The target is the hydrogenase maturation factor HypA from Enterobacterales.

Target sequence: MHELSLCLNMVELIEQQARLHGAQKVTQVWLELGALACIEEQALRFSFASATRGTLAENSELRLSHLPALAWCWDCSHSVQIEKHTSPCPLCGGRKLSIETGESLRIKQLEIE

Starting minibinder sequence: NFEKEFYAIMKIAFEKAKNGESKEEVLKYYGEKLIKLLKENGFSDSQIDLLLEFLYYAVKTGDESFVEDGFEYLERLLQ

Computed backbone of the complex, before any changes:
Amino acid sequence: MHELSLCLNMVELIEQQARLHGAQKVTQVWLELGALACIEEQALRFSFASATRGTLAENSELRLSHLPALAWCWDCSHSVQIEKHTSPCPLCGGRKLSIETGESLRIKQLEIE
Amino acid sequence: NFEKEFYAIMKIAFEKAKNGESKEEVLKYYGEKLIKLLKENGFSDSQIDLLLEFLYYAVKTGDESFVEDGFEYLERLLQ
């Protein structure tokens, strides 16, 4: 996952959404960061500052929420928390896992003026 | 010396692309130089990937701020 490319794409979406609401400024951006998103937080914060330069979101406050990764284990029929894509089921050691949540970075909320 | 070479690679690539040289050829040549330099100086693959993104966007967009931001990020990594 490339933090700068991610932030540049995200800022495009943020500006589109802000303009649809008639906003002149985005003051805060809340993101949900999944445990399996493979994103380093300080790299993300630096890239966000770089990507927002000259945009409606320049100097906005970046708020991060960290989400656990959950997977359904087909071997024991439980939803389990995992830390890596390659982790076995922590309950039964099975490897038939379908990731339910925690793979993405998402825009949760924007504050606008 | 190492920081100067990093900055020189970024800046020269940016200027060549801005002066009309092929962006694909500039990225190929200077991207390879940058990867070699960073690997020789012990940067992780993830660190190299982000620094290459600053080179990529500096060349592709013609926005010099990506050169300066890439250098600033390098300096933070060295602290």
């Amino acid at each position: 996952m490339h933090e700068l490319s991610l932030c540049l794409n995200m800022v495009e979406l943020i500006e589109q959404q802000a303009r649809l609401h008639g906003a002149q400024k985005v003051t805060q951006v809340w993101l949900e960061l999944g445990a399996l998103a493979c994103i380093e937080e300080q790299a993300l914060r630096f890239s966000f500052a770089s990507a927002t330069r000259g945009t409606l979101a320049e100097n906005s406050e970046l708020r991060l929420s960290h989400l656990p990764a959950l997977a359904w284990c087909w071997d024991c029929s439980h939803s389990v928390q995992i830390e890596k894509h390659t982790s076995p089921c922590p309950l039964c050691g099975g490897r038939k896992l379908s990731i339910e949540t925690g793979e993405s970075l998402r825009i949760k909320q924007l504050e606008i003026e | 010396n190492f920081e100067k070479e990093f900055y020189a690679i970024m800046k020269i690539a940016f200027e060549k692309a801005k002066n009309g040289e092929s962006k694909e050829e500039v990225l190929k040549y200077y991207g390879e130089k940058l990867i070699k330099l960073l690997k020789e100086n012990g940067f992780s693959d993830s660190q190299i990937d982000l620094l290459l993104e600053f080179l990529y966007y500096a060349v592709k967009t013609g926005d010099e701020s990506f050169v300066e931001d890439g250098f600033e990020y390098l300096e933070r990594l060295l602290q």

All structures and outcomes here were computed, not measured, so any statement about binding is a prediction from a modelled interface.

The first candidate carried Y57R in the binder's third helix. Y57 had rested against the target's L4, S5 and L8 and made a hydrogen bond to S5. The modelled interaction became far weaker, and the candidate could not be placed reliably on the target. A charged side chain was probably a poor partner for the two leucines, so the starting design remained the template, the best design so far and the basis for the next mutation.

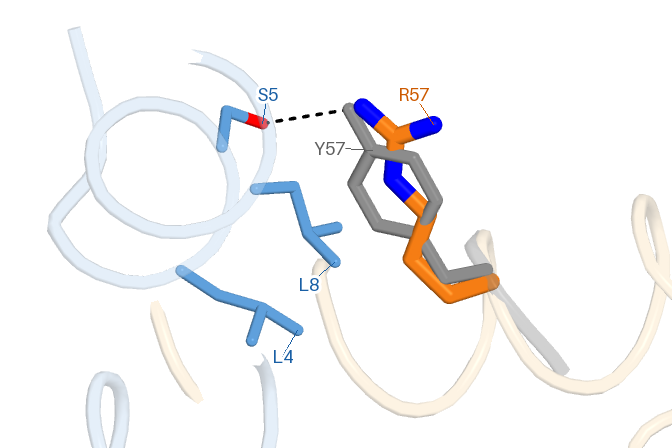
Y57R beside target L4, S5 and L8, with the old side chain in gray, the new one in orange and target residues in blue. Here and below, any dashes link polar atoms that lie close in one sampled model; only those that persist from model to model count as bonds in the text.

L50K changed a residue on the same helix that had leaned on the target's A43. This was predicted to be severely damaging, and no dependable binding geometry emerged. Alanine offers only a methyl group, which suits a leucine but does nothing to offset the cost of partly burying a lysine's charge.

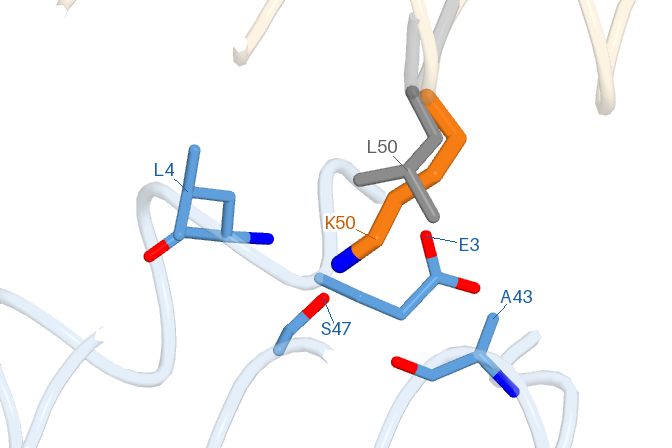
L50K, laid onto the template's pose, near target E3, L4, A43 and S47.

The next candidate combined L50D with R76I. L50 had contacted the target's A43, while R76, in the binder's fourth helix, had lain against the target's F46. It ranked lower than the template, with an uncertain placement. Aspartate may have spoiled the nonpolar contact at position 50, though the loss of the arginine could also have contributed.

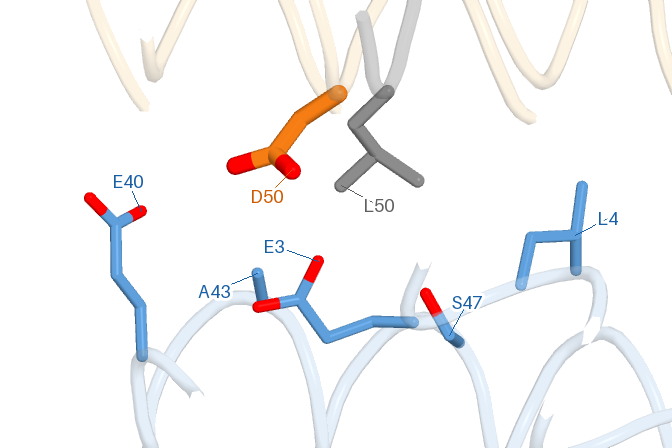
L50D with target E3, L4, E40, A43 and S47.

E53R and Y57G were then tried together. Binder E53 had sat against the target's H2 and L4 and formed hydrogen bonds to the backbone of E3, L4 and S5 and to the S5 side chain, despite the nearby negative charge of E3. Binder Y57 had covered the target's L4, S5 and L8. The pair ranked far lower, and the model found no convincing complex. Backbone NH groups at the start of a helix, as here in the target, welcome a carboxylate, and arginine cannot accept their hydrogen bonds. Glycine also removes side-chain packing and tends to loosen helices, so either mutation could have been responsible.

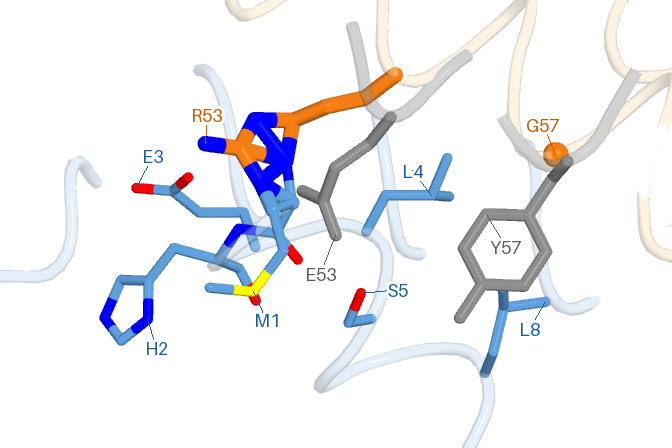
E53R and Y57G with target M1, H2, E3, L4, S5 and L8.

Another candidate paired Y57V with F66L. Y57 had touched the target's L4, S5 and L8, and F66, in the fourth helix, had also met L4. The modelled interaction grew stronger, and this became the template. V57 kept the contacts with L4 and L8 without the hydrogen bond to S5, while L66 left L4 and only grazed the target's S50. A compact nonpolar group may have fitted the leucines more comfortably than tyrosine, but the gain could not be assigned to either mutation alone.

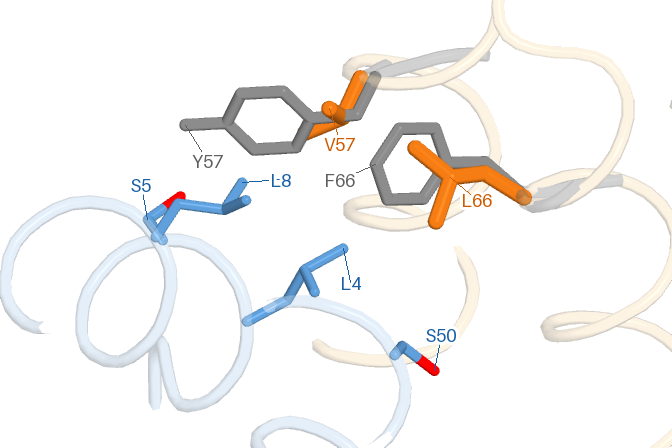
Y57V and F66L with target L4, S5, L8 and S50.

L50Q and L66Q replaced the leucine resting on the target's A43 and the one brushing its S50. The candidate fell far below the template in the ranking and had no well-defined position on the target. Glutamine is uncharged, yet its amide still needs hydrogen-bond partners. The result fitted a preference for a nonpolar residue at position 50, although position 66 may have shared the blame.

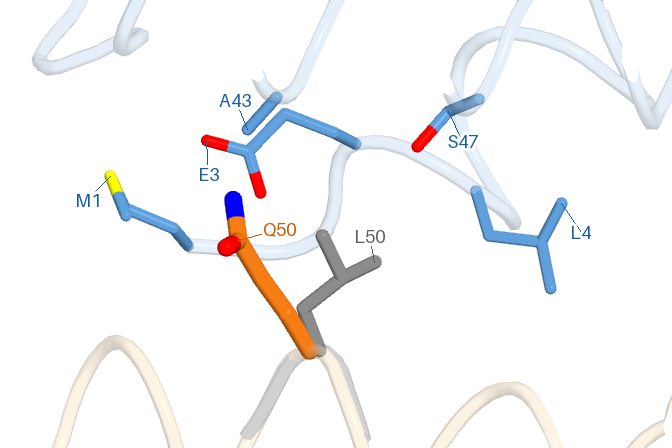
L50Q, superimposed on the template's pose, with target M1, E3, L4, A43 and S47.

E53Q came with E72W. E53 had been hydrogen-bonded to the start of the target's first helix, and E72, in the binder's fourth helix, had lain against the target's F46. The predicted interaction was much weaker, leaving the arrangement of the complex unresolved. Glutamine preserves glutamate's shape but loses its charge and turns an acceptor oxygen into a donor group, which probably suited the target's backbone less well. The bulky tryptophan was another possible cause.

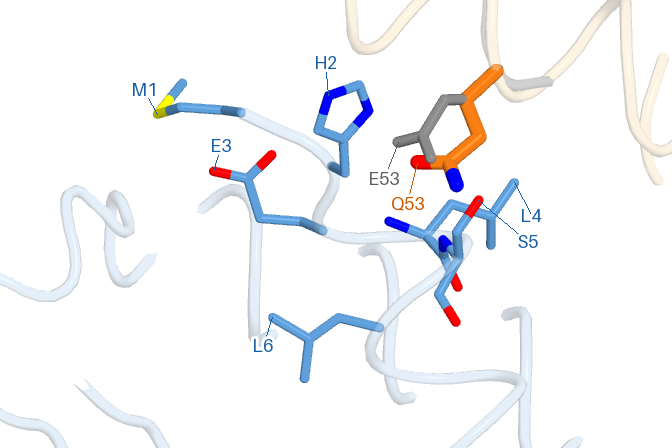
E53Q, laid onto the template's pose, with target M1, H2, E3, L4, S5 and L6.

S65A altered a fourth-helix serine that had made a hydrogen bond to the target's R53. The mutation was predicted to be advantageous and was carried into the template. A65 lay against R53 with no hydrogen bond. Alanine favors helices more than serine does and can meet the nonpolar part of an arginine side chain, and these benefits may have outweighed a polar contact that water could readily replace.

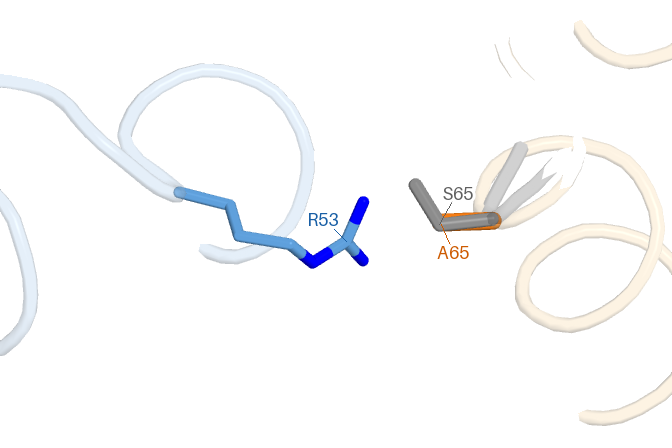
S65A next to target R53.

In the following candidate, E53L accompanied Y73E. E53 had touched the target's H2 and L4 and hydrogen-bonded to L4 and S5, while Y73, in the fourth helix, had covered the target's A43 and F46. The modelled interaction weakened sharply, and no trustworthy pose was found. Both mutations plausibly mismatched their surroundings: leucine cannot accept hydrogen bonds, and glutamate brought a charge to a nonpolar patch.

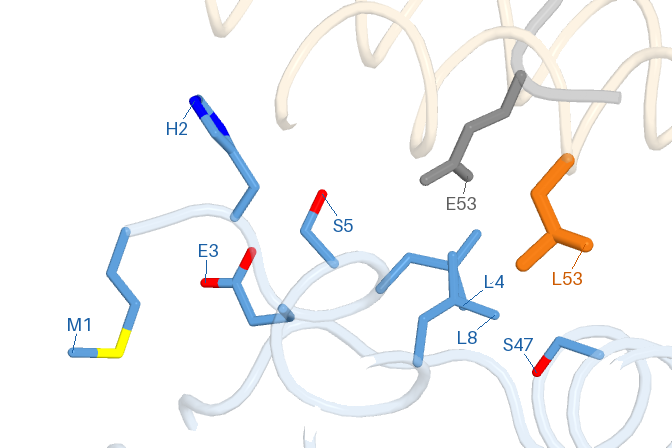
E53L with target M1, H2, E3, L4, S5, L8 and S47.

K11M lay in the binder's first helix, where K11 had made no lasting contact with the target. This candidate ranked far lower. M11 did not engage the target either, so the contacts did not explain the drop.

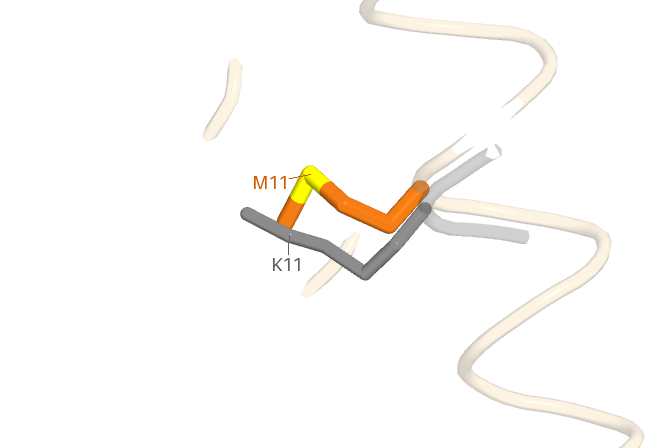
K11M, with no target residue close enough to be drawn.

L66F and E72Q were applied next. L66 had only skimmed the target's S50 and R53, and E72 had rested on its F46. The candidate ranked higher and became the template. Restoring the original phenylalanine at position 66 recovered the contact with the target's L4. Q72 stayed against F46, while binder D69 lost its contact with that ring. Better coverage of L4 or a neutral neighbor for F46 could each have helped, and their effects were not separated.

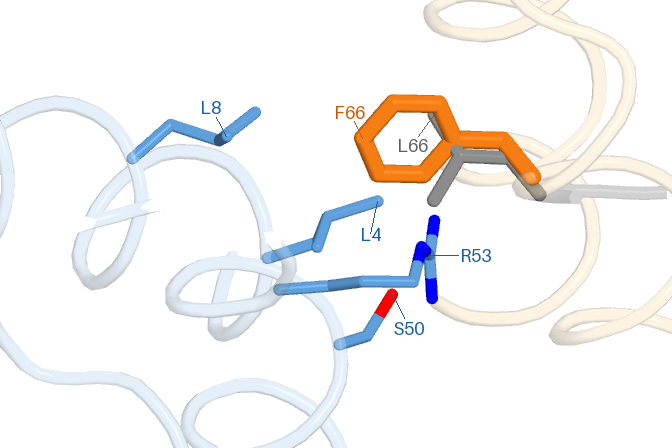
L66F with target L4, L8, S50 and R53.

D49L was combined with Y73W. D49, in the third helix, had lightly touched the target's M1, and Y73 had sat on the target's A43 and F46. The pair was predicted to be tolerated, with no clear gain, so the template was kept. L49 made no persistent contact. W73 retained both of tyrosine's partners and reached the target's Q42, and binder D69 touched F46 again. The site apparently had room for a larger aromatic ring, but added contacts did not ensure a higher rank.

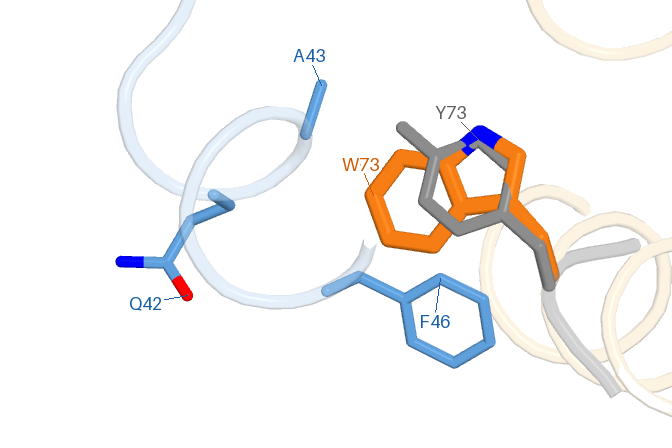
Y73W with target Q42, A43 and F46.

K11M was tried again on the updated template, in which K11 still had no regular partner on the target. Once more it was predicted to be highly damaging, and the methionine also stayed clear of the interface. An effect on the binder's own fold was conceivable, but the contacts offered no explanation.

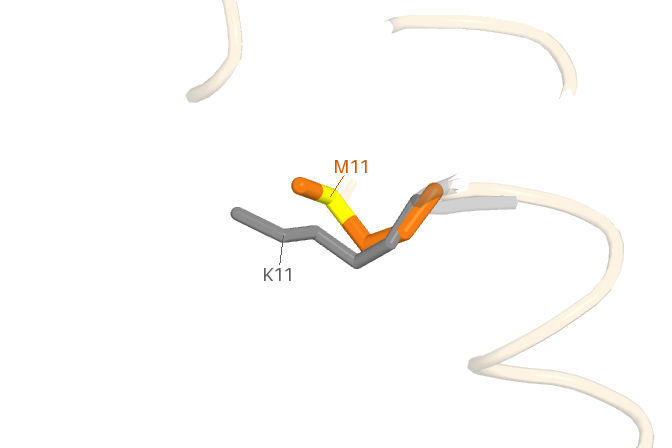
K11M in the updated template, with no target residue within drawing range.

E75K and L77I changed two fourth-helix residues, neither of which had consistently touched the target. The modelled interaction became weaker. The replacements made no stable target contacts either, so any cause was presumably indirect. The charge reversal, or isoleucine's branching close to the backbone, might have unsettled the helix that carries several interface residues.

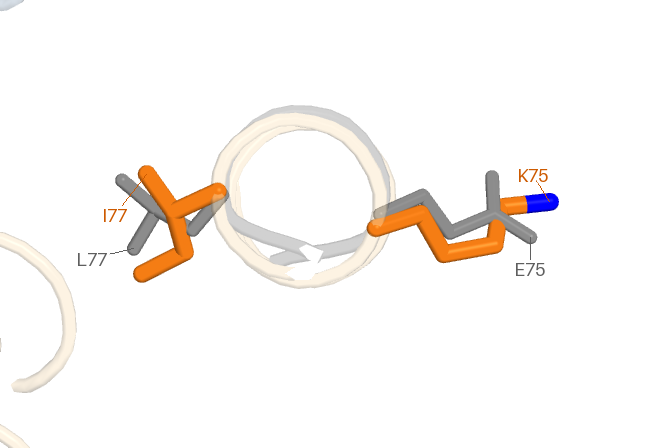
E75K and L77I, with no target residue near enough to show.

The next candidate carried Q47N and D49N in the third helix. Q47 had lacked a steady target contact, and D49 had just reached the target's M1. The ranking was essentially unchanged, and the template stayed. N47 remained out of contact and N49 kept the faint touch on M1, suggesting that the charge at position 49 mattered little.

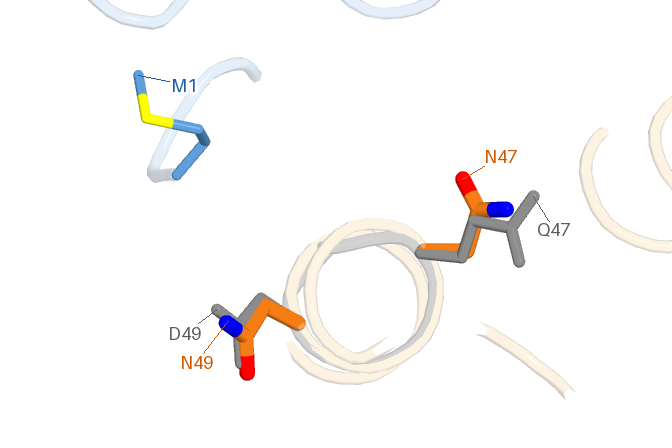
D49N and Q47N with target M1.

D45E lengthened a third-helix side chain that had made no sustained contact with the target. It was predicted to be tolerated, without any advantage, and was not adopted. E45 also stayed off the target, as might be expected when a peripheral residue keeps its charge and gains only a methylene group.

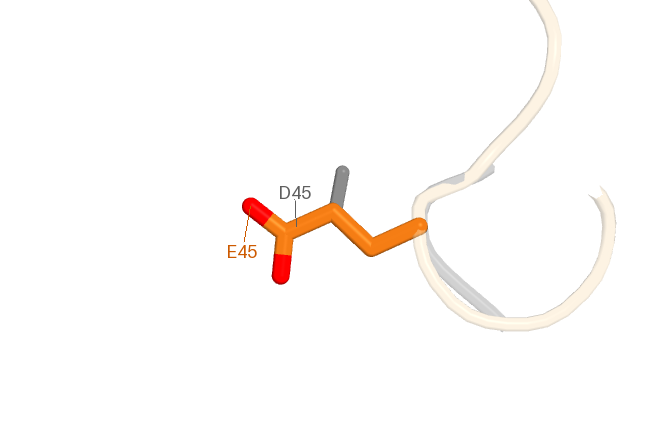
D45E, with no target residue close enough to appear.

D49N was then paired with K60R, also in the third helix. D49 had brushed the target's M1, whereas K60 had no consistent target partner. The modelled interaction held about level, leaving the template in place. N49 still grazed M1 and R60 found no partner, so these conservative mutations seemed to leave the interface undisturbed.

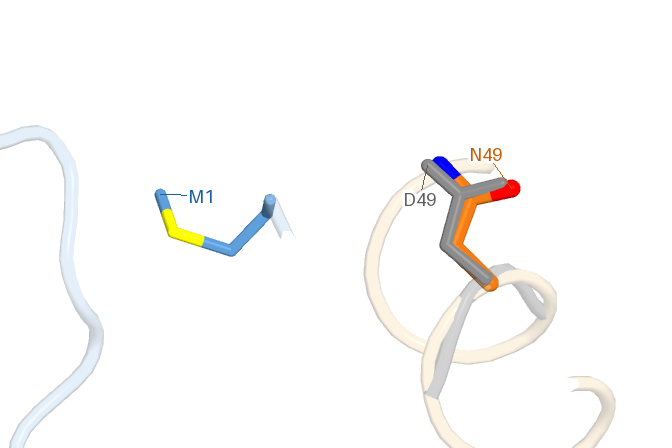
D49N beside target M1.

E53K and Y73H followed. E53 had hydrogen-bonded to the target's backbone from E3 to S5 and to the S5 side chain, and Y73 had covered the target's A43 and F46. This candidate ranked far lower and could not be positioned with any certainty. Lysine might seem attractive near the target's acidic E3, but it cannot accept hydrogen bonds from the backbone. The smaller, more polar histidine may also have covered F46 less well.

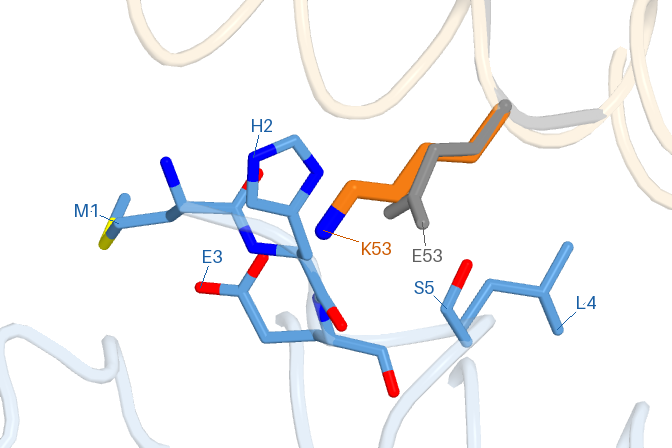
E53K, superimposed on the template's pose, with target M1, H2, E3, L4 and S5.

S46W and V57L enlarged two third-helix residues. S46 had made a glancing contact with the target's M1, and V57 had nestled against its L4 and L8. The combination was predicted to be very damaging, and it yielded no reliable model of the complex. Tryptophan may have crowded the target's N-terminus. Leucine's shape might also have fitted poorly, though size alone was an unlikely problem at a position that had accommodated tyrosine.

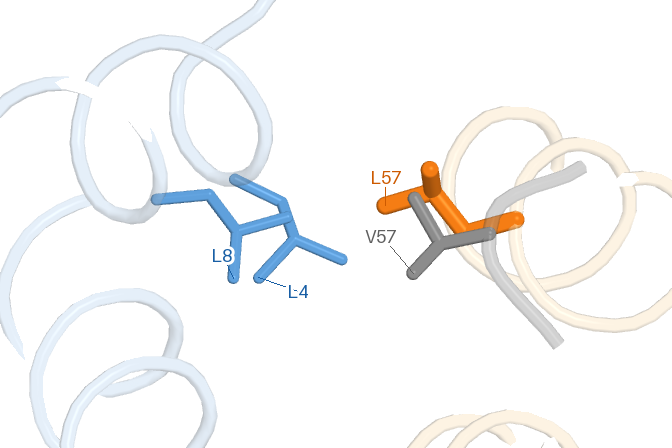
V57L with target L4 and L8.

The best design overall was the template carrying Y57V, S65A and E72Q, with F66 restored. It ranked far higher than the starting design, and its interface was modelled with confidence.

Final sequence: NFEKEFYAIMKIAFEKAKNGESKEEVLKYYGEKLIKLLKENGFSDSQIDLLLEFLYVAVKTGDEAFVEDGFQYLERLLQ

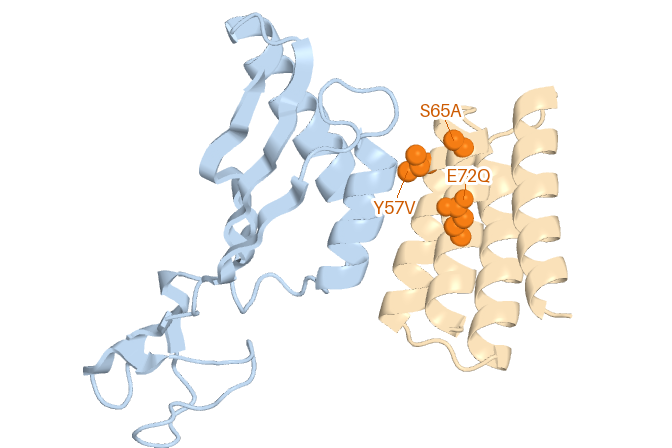
The whole final complex, with the target in pale blue, the binder in pale orange and side chains that differ from the start as orange spheres.

For this target, the predictions favored a binder that set a carboxylate against the start of HypA's first helix and surrounded it with nonpolar packing. Binder E53 supplied that carboxylate, hydrogen-bonding to the target's backbone from E3 to S5 and to the S5 side chain. Every candidate that replaced it ranked far lower, although each also carried a second mutation.

The favored packing came from binder L50 on the target's A43, V57 on L4 and L8, F66 on L4, and F54 on L4, F46 and S50. An aromatic residue at binder position 73 covered the target's A43 and F46, with tyrosine retained and tryptophan tolerated, and neutral Q72 also lay against F46. Around this core, the predictions preferred alanine to serine at binder position 65, near the target's R53. Binder D69 formed a salt bridge with R53 and a hydrogen bond to the target's S50, and binder R76 hydrogen-bonded to the target's Q42. Neither F54 nor D69 was mutated, so their importance was inferred from contacts alone.

The predictions argued against charged or polar residues at binder position 50, arginine at 57 and the loss of glutamate at 53. Conservative changes at 45, 47, 49 and 60 made little difference. Lying outside the interface did not make a position safe, however, since K11M and the E75K and L77I pair both weakened the modelled interaction.